Scientist: This site mixes exposed leucines and a phenylalanine with polar loops and charged side chains, so a binder has to cover greasy surface while accommodating the polar groups around it. The target is a bacterial RNase H type-1 domain-containing protein.

Target sequence: MAPDLIIYTDGAARGNPGPAASGFVVFSANNRIYEESKYLEVATNNIAEHTAVLMALEWLQKNFANQRKIIFFNIDSLLVVRQLNGDFKVKSLKILEVVKKSKSLEKELGLDIRFNHIPREENADADTLVNRELDEQLQSLENE

Starting minibinder, 75 residues: QPAKKKVDFDELENFADRYFDKIERAKRKGASAAALQRIVEEAEEELANFEPLEEDKKESLEFREDFLKALKGLQ

Structure prediction before any mutation:
């Protein structure tokens, strides 16, 4: 079954916790139609990855509140995918708060959203976006 | 005798994610059953050296049990 959109998400921290960023890239067929990133200041890798998913769901709410679209989220963390699908319990209160928002939004959207685990080497566009955000923010802090 | 490493819950989650990635990568490369078992054993050895923070102790022990079950299921 071919999706209407494929969304690649990623989050990274330099240090754990450390300076962190989240990002996502949206494809329709083979065309990149949107990308967004956000500097998180200090966070963990896992929080950054979950925040990227929430950011993309918020984007979908604003832009694609259509019923019957099929949306693939491609995520390179198996832990995050299992936590989103309910196959692995979320224990951290901070992560639980983000996941709760994501699941509530997923339900409200009425879209057919599927969270897929992919190899890290297949997530290069999102990885590049997140690292660019971190590089820019950390360079800006040096020049304050 | 070296003291165990104190590990907070965020570090434990990052540790789990690294081992999930390691075993999935090994499977894609066609690793033998013995090689996959060695990855599981490495994870168990590292976990044996972890000491959870007192405030996280119950949740950490539950997470570790769930993690090992999941990792073994990927073999």
């Amino acid at each position: 079954m071919a999706p209407d959109l494929i969304i690649y998400t990623d989050g990274a921290a330099r240090g754990n916790p450390g300076p962190a960023a989240s990002g996502f890239v949206v494809f329709s067929a083979n065309n990149r139609i949107y990308e967004e990133s956000k500097y998180l200041e200090v966070a963990t890798n896992n929080i950054a990855e979950h925040t990227a998913v929430l950011m993309a769901l918020e984007w979908l709410q604003k832009n694609f509140a259509n019923q019957r679209k099929i949306i693939f989220f491609n995520i390179d963390s198996l832990l995050v995918v299992r936590q989103l699908n309910g196959d692995f319990k979320v224990k951290s209160l901070k992560i639980l708060e983000v996941v709760k928002k994501s699941k509530s939004l997923e339900k409200e959207l009425g879209l057919d959203i599927r969270f897929n685990h992919i190899p890290r080497e297949e997530n290069a566009d999102a990885d590049t976006l997140v690292n660019r955000e971190l590089d820019e923010q950390l360079q800006s802090l040096e020049n304050e | 005798q070296p003291a165990k490493k104190k590990v907070d819950f965020d570090e434990l989650e990052n540790f789990a994610d690294r081992y999930f990635d390691k075993i999935e990568r090994a499977k894609r490369k066609g690793a033998s059953a013995a090689a996959l078992q060695r990855i599981v054993e490495e994870a168990e050895e590292e976990l044996a050296n972890f000491e959870p923070l007192e405030e996280d102790k119950k949740e950490s022990l539950e997470f570790r049990e769930d993690f090992l079950k999941a990792l073994k299921g990927l073999q």

How do they meet?

Colleague: The structures and binding changes here are all computed, not measured. Binder helix 1 sets Glu13, Asp17 and Phe20 around target Leu79, while helix 3 lays Phe63, Asp66 and Ala70 against target Phe88. Each variant is made from, and compared with, the best design so far, the template.

Scientist: Were the binder to carry p.Glu13Asn + p.Asp66Leu, how would it fare?

Colleague: Likely far worse than the template. Binder Glu13 hydrogen-bonds to target Asn46 and touches Leu79, while binder Asp66 rests on target Phe88. The variant cannot be placed reliably. Asparagine may be too short, but either replacement could be responsible.

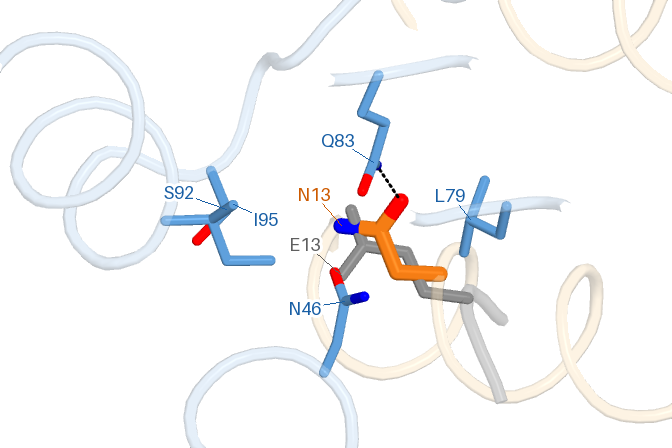
The p.Glu13Asn site near target Asn46 and Leu79, with the old side chain gray, the new one orange and target residues blue. The close-ups each come from a single predicted structure, whose polar contacts are dashed; only those that persist from model to model count as bonds in the text.

Scientist: Verdict on p.Glu59Asp + p.Leu74Val?

Colleague: Detrimental, by prediction. In helix 3, binder Asp59 makes fuller contact with target Lys91 than glutamate does, but binder Val74 gives up leucine's contact with target Leu78 and only grazes Arg82. Lost hydrophobic reach is a plausible cause, though the two effects aren't separated.

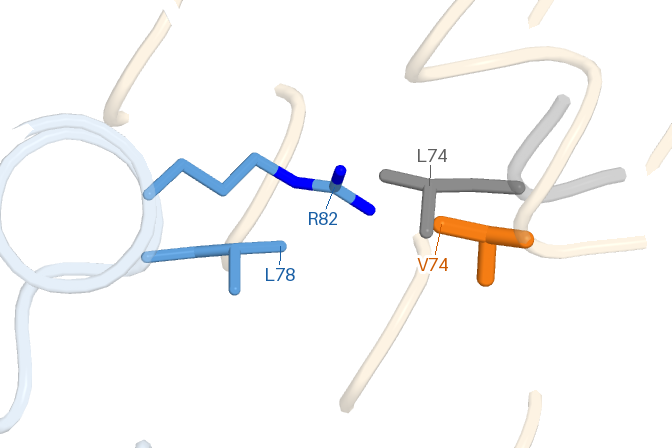
The p.Leu74Val site with target Leu78 and Arg82.

Scientist: Assess whether p.Asp21Pro + p.Asp66Ala damages binding.

Colleague: It does; predicted binding suffers badly, and no dependable complex emerges. Binder Asp21 only brushes target Arg120, but proline lacks a backbone amide hydrogen and may disrupt helix 1. Alanine also shortens a side chain lying against target Phe88.

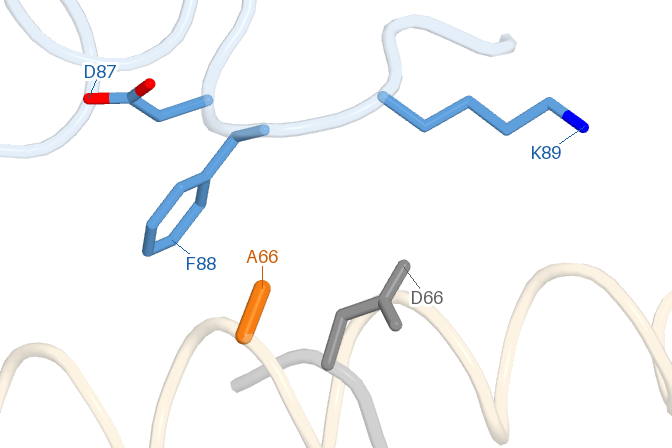
The p.Asp66Ala site with target Asp87, Phe88 and Lys89.

Scientist: Could you say whether p.Glu13Arg is favourable?

Colleague: No, it is predicted to be strongly unfavourable. Glutamate's fit against target Asn46 and Leu79 gives way to an uncertain placement of the whole binder. This single replacement shows that position 13 is sensitive, perhaps to arginine's bulk, its positive charge or both.

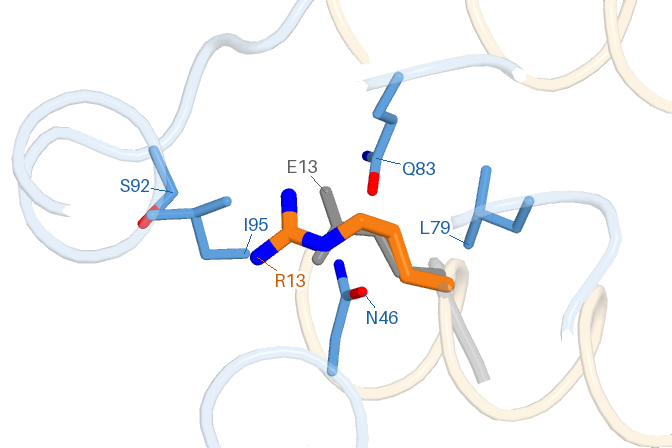
The p.Glu13Arg site with target Asn46, Leu79 and Ile95.

Scientist: If the binder carried p.Asp17Phe + p.Ala70Trp, would binding get stronger?

Colleague: No, it is expected to weaken greatly, with no trustworthy bound arrangement. Binder Asp17 hydrogen-bonds to target Ser77 and the Leu79 backbone, which a phenylalanine side chain cannot do. Tryptophan may also crowd target Phe88, where alanine fits.

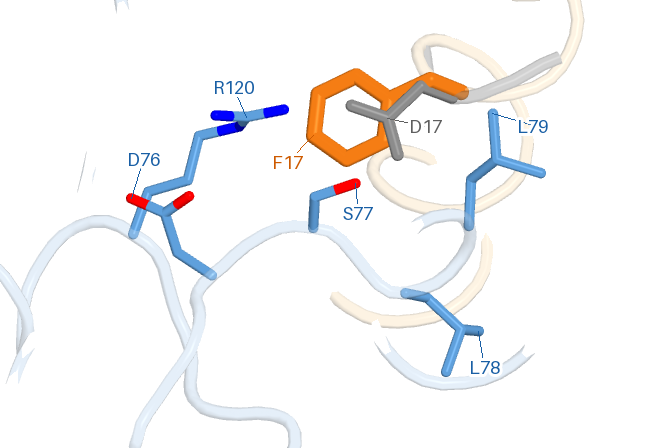
The p.Asp17Phe site, with the variant laid onto the template's pose, near target Ser77, Leu79 and Arg120.

Scientist: How would the binder fare with p.Glu13Met + p.Ala70Ile?

Colleague: Likely better, and this becomes the template. Binder Met13 loses the hydrogen bond to target Asn46 but lies against Asn46, Leu79 and now Ile95. Binder Ile70 keeps the contact with target Phe88 using a larger nonpolar group. Both plausibly improve hydrophobic burial, so neither gets sole credit.

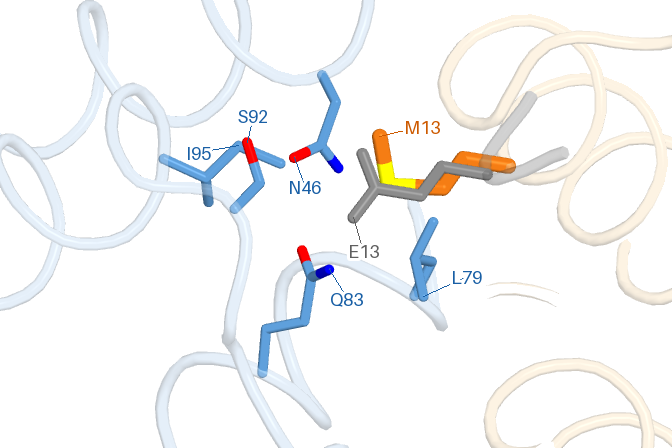
The p.Glu13Met site with target Asn46, Leu79 and Ile95.

Scientist: Verdict on p.Ile70Leu?

Colleague: Detrimental in the model. Leucine still meets target Phe88 and adds Arg82, but binder Phe20 loses its contact with that Phe88. Since leucine and isoleucine are isomers, shape seems to matter here, possibly through its effect on neighbouring side chains.

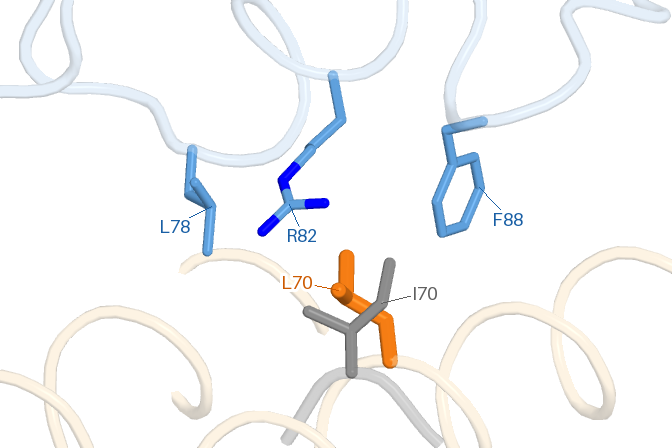
The p.Ile70Leu site with target Leu78, Arg82 and Phe88.

Scientist: Assess whether p.Glu11Asp damages binding.

Colleague: It doesn't; predicted binding is stable, and the template stays. Either acid only skims target Asn16, so shortening the side chain changes little at the interface.

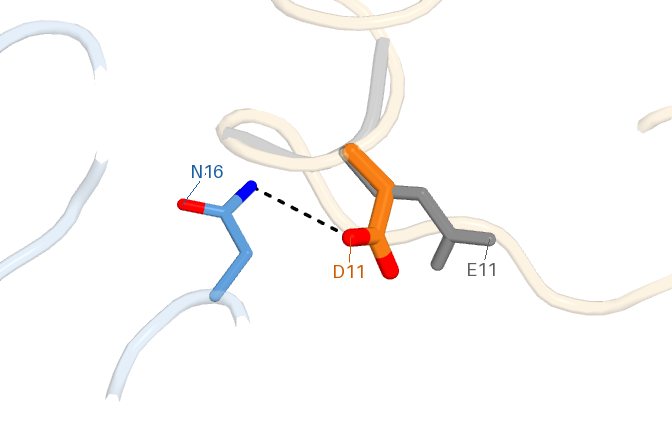
The p.Glu11Asp site with target Asn16.

Scientist: Is p.Glu24Leu a favourable change?

Colleague: Yes, favourable by prediction, and it is carried forward. Binder Glu24, in helix 1, rests against target His117, whereas leucine only grazes His117 and Leu78. The contacts don't explain the gain. Leucine might stabilise the helix, or spare the cost of stripping water from a charge.

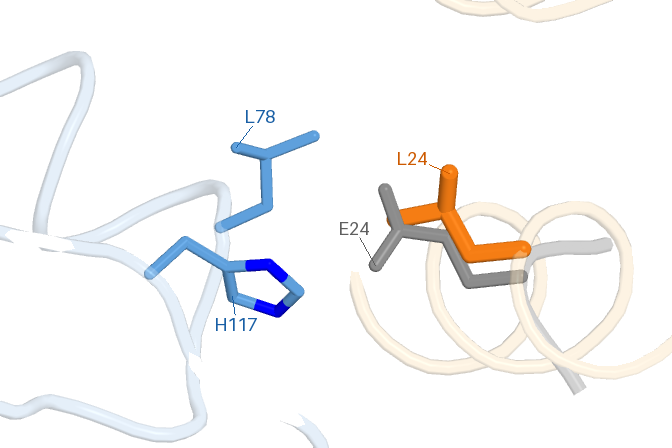
The p.Glu24Leu site with target Leu78 and His117.

Scientist: If the binder carried p.Glu11Ala, would binding get stronger?

Colleague: No, it is expected to stay about the same, so the template keeps glutamate. Alanine has the same marginal contact with target Asn16, suggesting that the charge here contributes little.

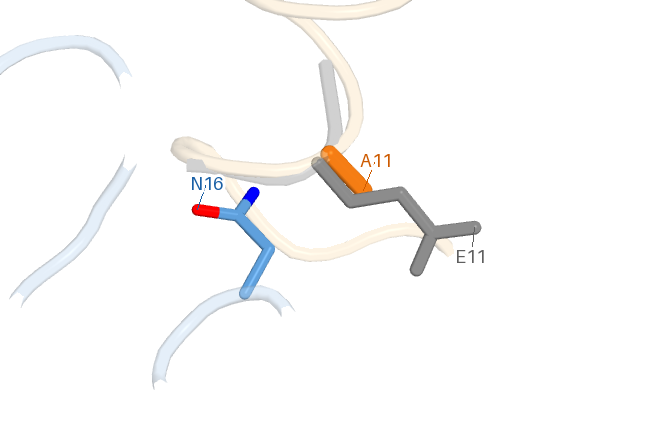
The p.Glu11Ala site with target Asn16.

Scientist: Were it to carry p.Met13Glu + p.Asp17Asn, how would it fare?

Colleague: Likely far worse. Binder position 13 loses its contact with target Ile95. Binder Asn17 keeps the hydrogen bond to target Ser77, but loses the template's bonds to the backbone of target Leu78 and Leu79 and its salt bridge to Arg120. Asparagine matches aspartate's size without its charge, so both packing and polar pairing may suffer.

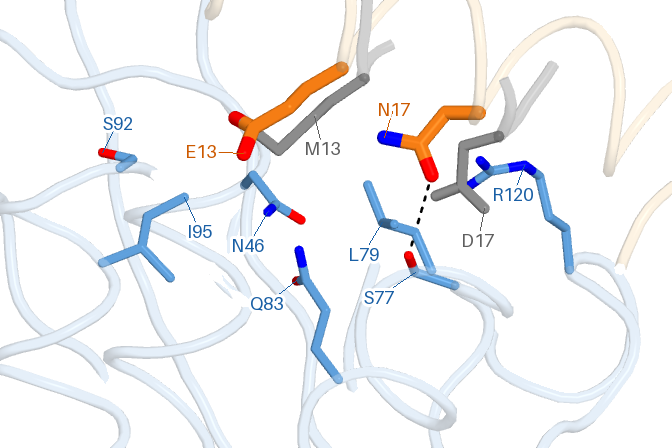
The p.Met13Glu + p.Asp17Asn sites with target Ser77, Leu79, Ile95 and Arg120.

Scientist: Verdict on p.Asp10Thr?

Colleague: Predicted to be detrimental. In helix 1, threonine keeps aspartate's contact with target Thr44 and adds Asn16, so the contacts don't account for the decline. Losing the negative charge may matter, as may putting a beta-branched residue in a helix.

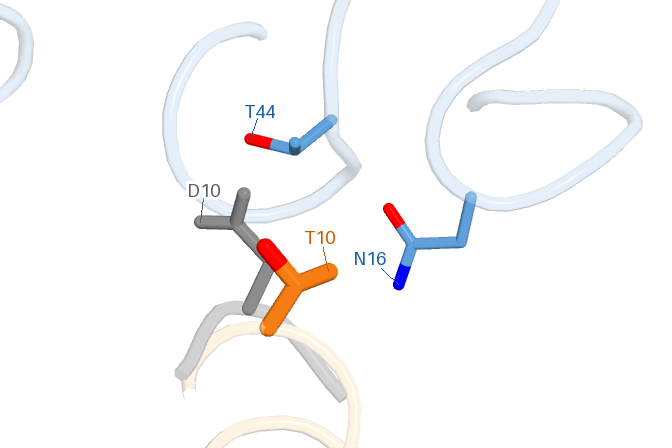
The p.Asp10Thr site with target Asn16 and Thr44.

Scientist: Assess whether p.Phe20Leu + p.Ile70Met damages binding.

Colleague: It does; modelled binding suffers. Binder Phe20 spans target Leu78 and Phe88, while leucine reaches only Leu79. Binder Met70 adds target Leu78 and Arg82, yet binder Asp17 loses its bond to the target Leu79 backbone. The aromatic ring may help seat helix 1, though its role isn't isolated.

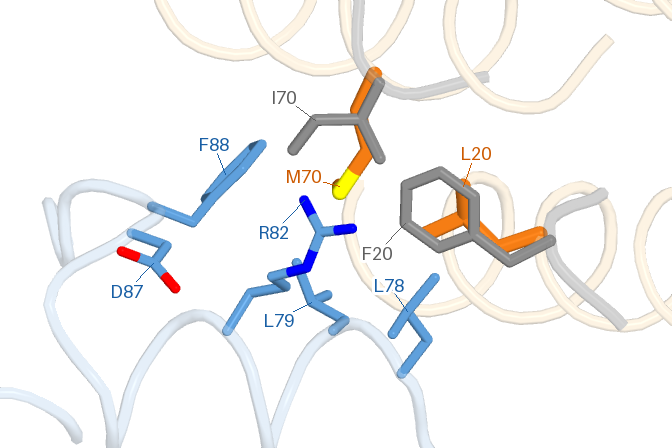
The p.Phe20Leu + p.Ile70Met sites with target Leu78, Leu79, Arg82 and Phe88.

Scientist: Could you say whether p.Asp21Arg + p.Ile70Met is favourable?

Colleague: No, strongly unfavourable by prediction. In the template, binder Asp21 forms a salt bridge with target Arg120. Arginine pairs with target Glu49 and Asp76 instead, but puts a positive charge beside that Arg120. Binder Met70 adds target Arg82, and binder Asp17 again loses its bond to target Leu79. Repulsion may outweigh the new pairs, though methionine could share the blame.

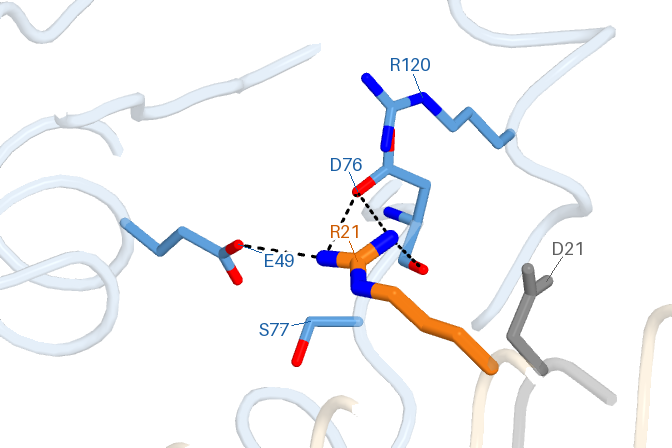
The p.Asp21Arg site with target Glu49, Asp76 and Arg120.

Scientist: With p.Asp10Leu + p.Met13Glu, would binding get stronger?

Colleague: No, it is predicted to weaken sharply. Binder Leu10 still touches target Thr44, but binder Glu13 keeps only target Leu79, losing Asn46 and Ile95. Both variants that restore glutamate fare far worse, which points to methionine's value, although each carries another replacement.

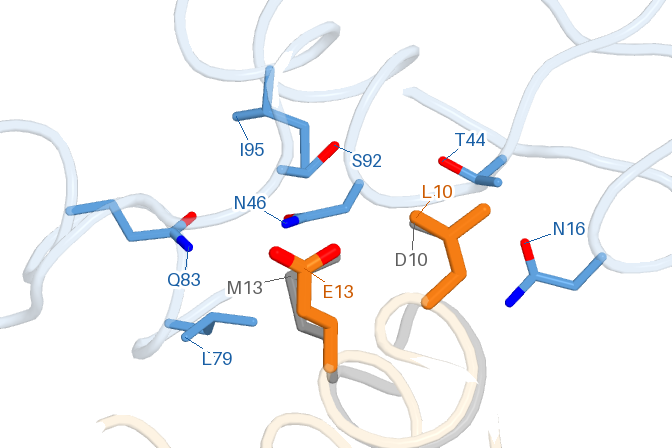
The p.Asp10Leu + p.Met13Glu sites with target Thr44, Asn46, Leu79 and Ile95.

Scientist: How would p.Asp17Met fare against the template?

Colleague: Likely far worse, with no convincing placement on the target. Methionine cannot reproduce aspartate's hydrogen bonds to target Ser77 and the adjoining backbone, or its salt bridge to Arg120. Despite the target leucines nearby, this position appears to need a compact polar partner.

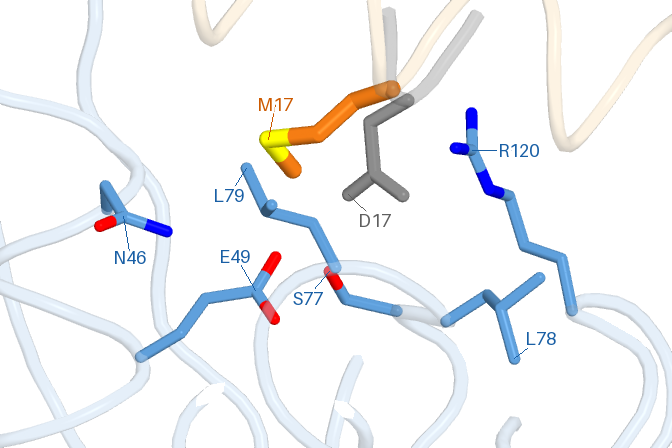
The p.Asp17Met site with target Ser77, Leu78, Leu79 and Arg120.

Scientist: Verdict on p.Phe9Ile + p.Asp56Glu?

Colleague: Beneficial in the model, and both enter the template. Binder Phe9 only grazes target Ser92, and isoleucine has no persistent contact; nor does either acid at binder loop position 56. Elsewhere, binder Asp10 gains a salt bridge to target Lys94, binder Asp66 bonds to the target Lys89 backbone, and binder Ile70 reaches target Arg82, while binder Glu62 loses its pairing with target Lys91. The benefit seems indirect and can't be assigned to either replacement.

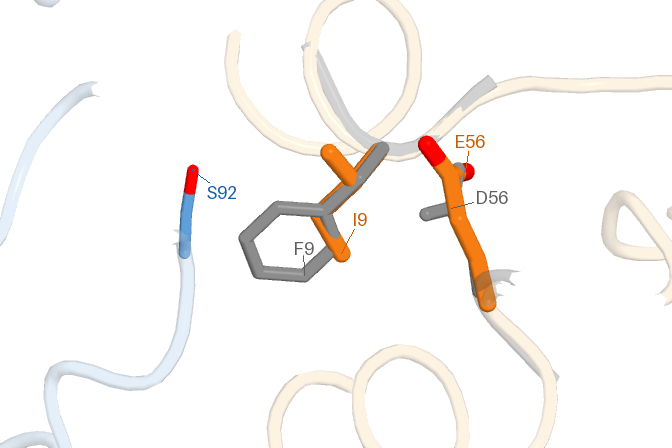
The p.Phe9Ile + p.Asp56Glu sites with target Ser92.

Scientist: Assess whether p.Asn14Ser damages binding.

Colleague: It doesn't; computed binding holds steady, and the template is unchanged. Binder Asn14 brushes target Asn16 and Asn45, and serine only the former. Binder Ile9 and Glu59 pick up target Leu93, without evident benefit.

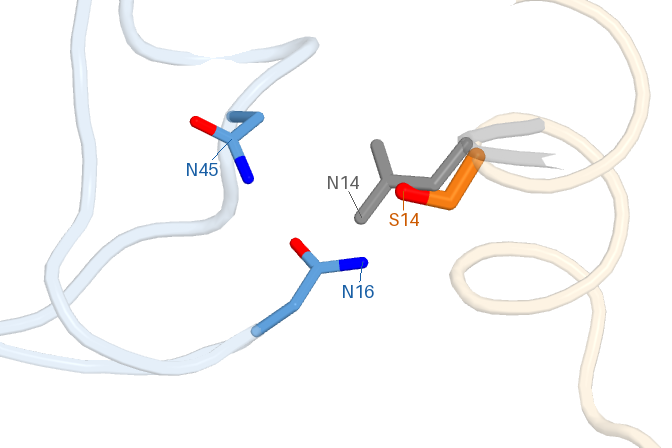
The p.Asn14Ser site with target Asn16 and Asn45.

Scientist: If the binder carried p.Met13His + p.Glu59Met, would binding get stronger?

Colleague: No, it is expected to weaken greatly. Binder His13 keeps target Asn46 and Leu79 but misses Ile95. Binder Met59 stays on target Lys91 but loses glutamate's hydrogen bond to the Ser92 backbone. Binder Asp10 and Asp17 also lose their salt bridges, though Glu62 regains its own. Either the rigid, polar ring or the missing carboxylate could unsettle the fit.

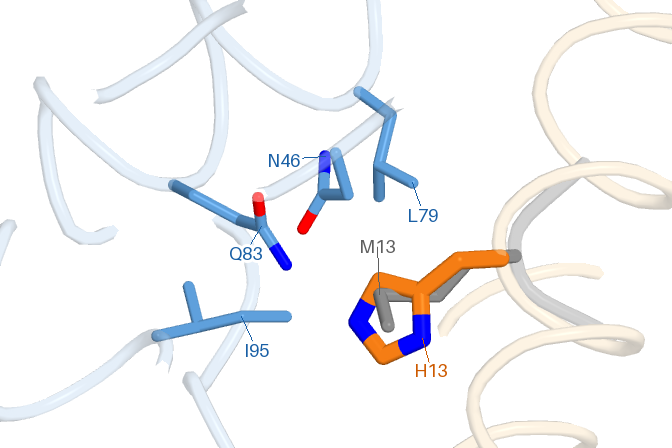
The p.Met13His site with target Asn46, Leu79 and Ile95.

Scientist: Which design is best overall?

Colleague: The one carrying p.Phe9Ile + p.Glu13Met + p.Glu24Leu + p.Asp56Glu + p.Ala70Ile. It is predicted to bind far better than the start, and its interface is modelled with confidence.

Final sequence: QPAKKKVDIDELMNFADRYFDKILRAKRKGASAAALQRIVEEAEEELANFEPLEEEKKESLEFREDFLKILKGLQ

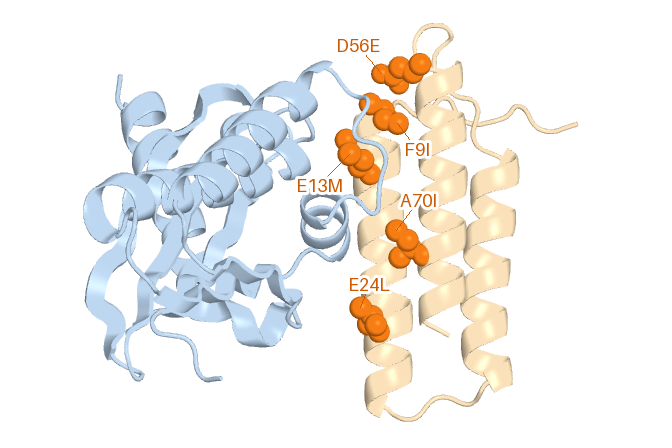
The whole final complex, with the target pale blue, the binder pale orange and side chains that differ from the start as orange spheres.

Scientist: What does this target want from a binder?

Colleague: The predictions favour a closely fitted hydrophobic centre. Binder Met13 offers a flexible nonpolar chain that reaches target Leu79 and Ile95, while binder Phe20, Phe63, Ile70 and Leu74 cover target Leu78, Leu79 and Phe88. Isoleucine is preferred to leucine at binder position 70; the case for Phe63 rests on contacts alone.

They also favour acids at specific points. Binder Asp17 engages target Ser77, the Leu79 backbone and Arg120, which binder Asp21 also pairs with. Binder Asp10 pairs with target Lys94, and binder Glu59 and Asp66 hydrogen-bond to the target's loop backbone. At the edge, binder Arg28 meets target Glu121, leucine outranks glutamate at binder position 24, and positions 11 and 14 tolerate the replacements tried.

The predictions argue against a hydrophobic residue at binder position 17, arginine at 13 and threonine at 10. Less directly, paired replacements warn against other polar residues at 13, proline or arginine at 21, and smaller side chains at 20 or 74. An added contact often fails to help when an established one is lost.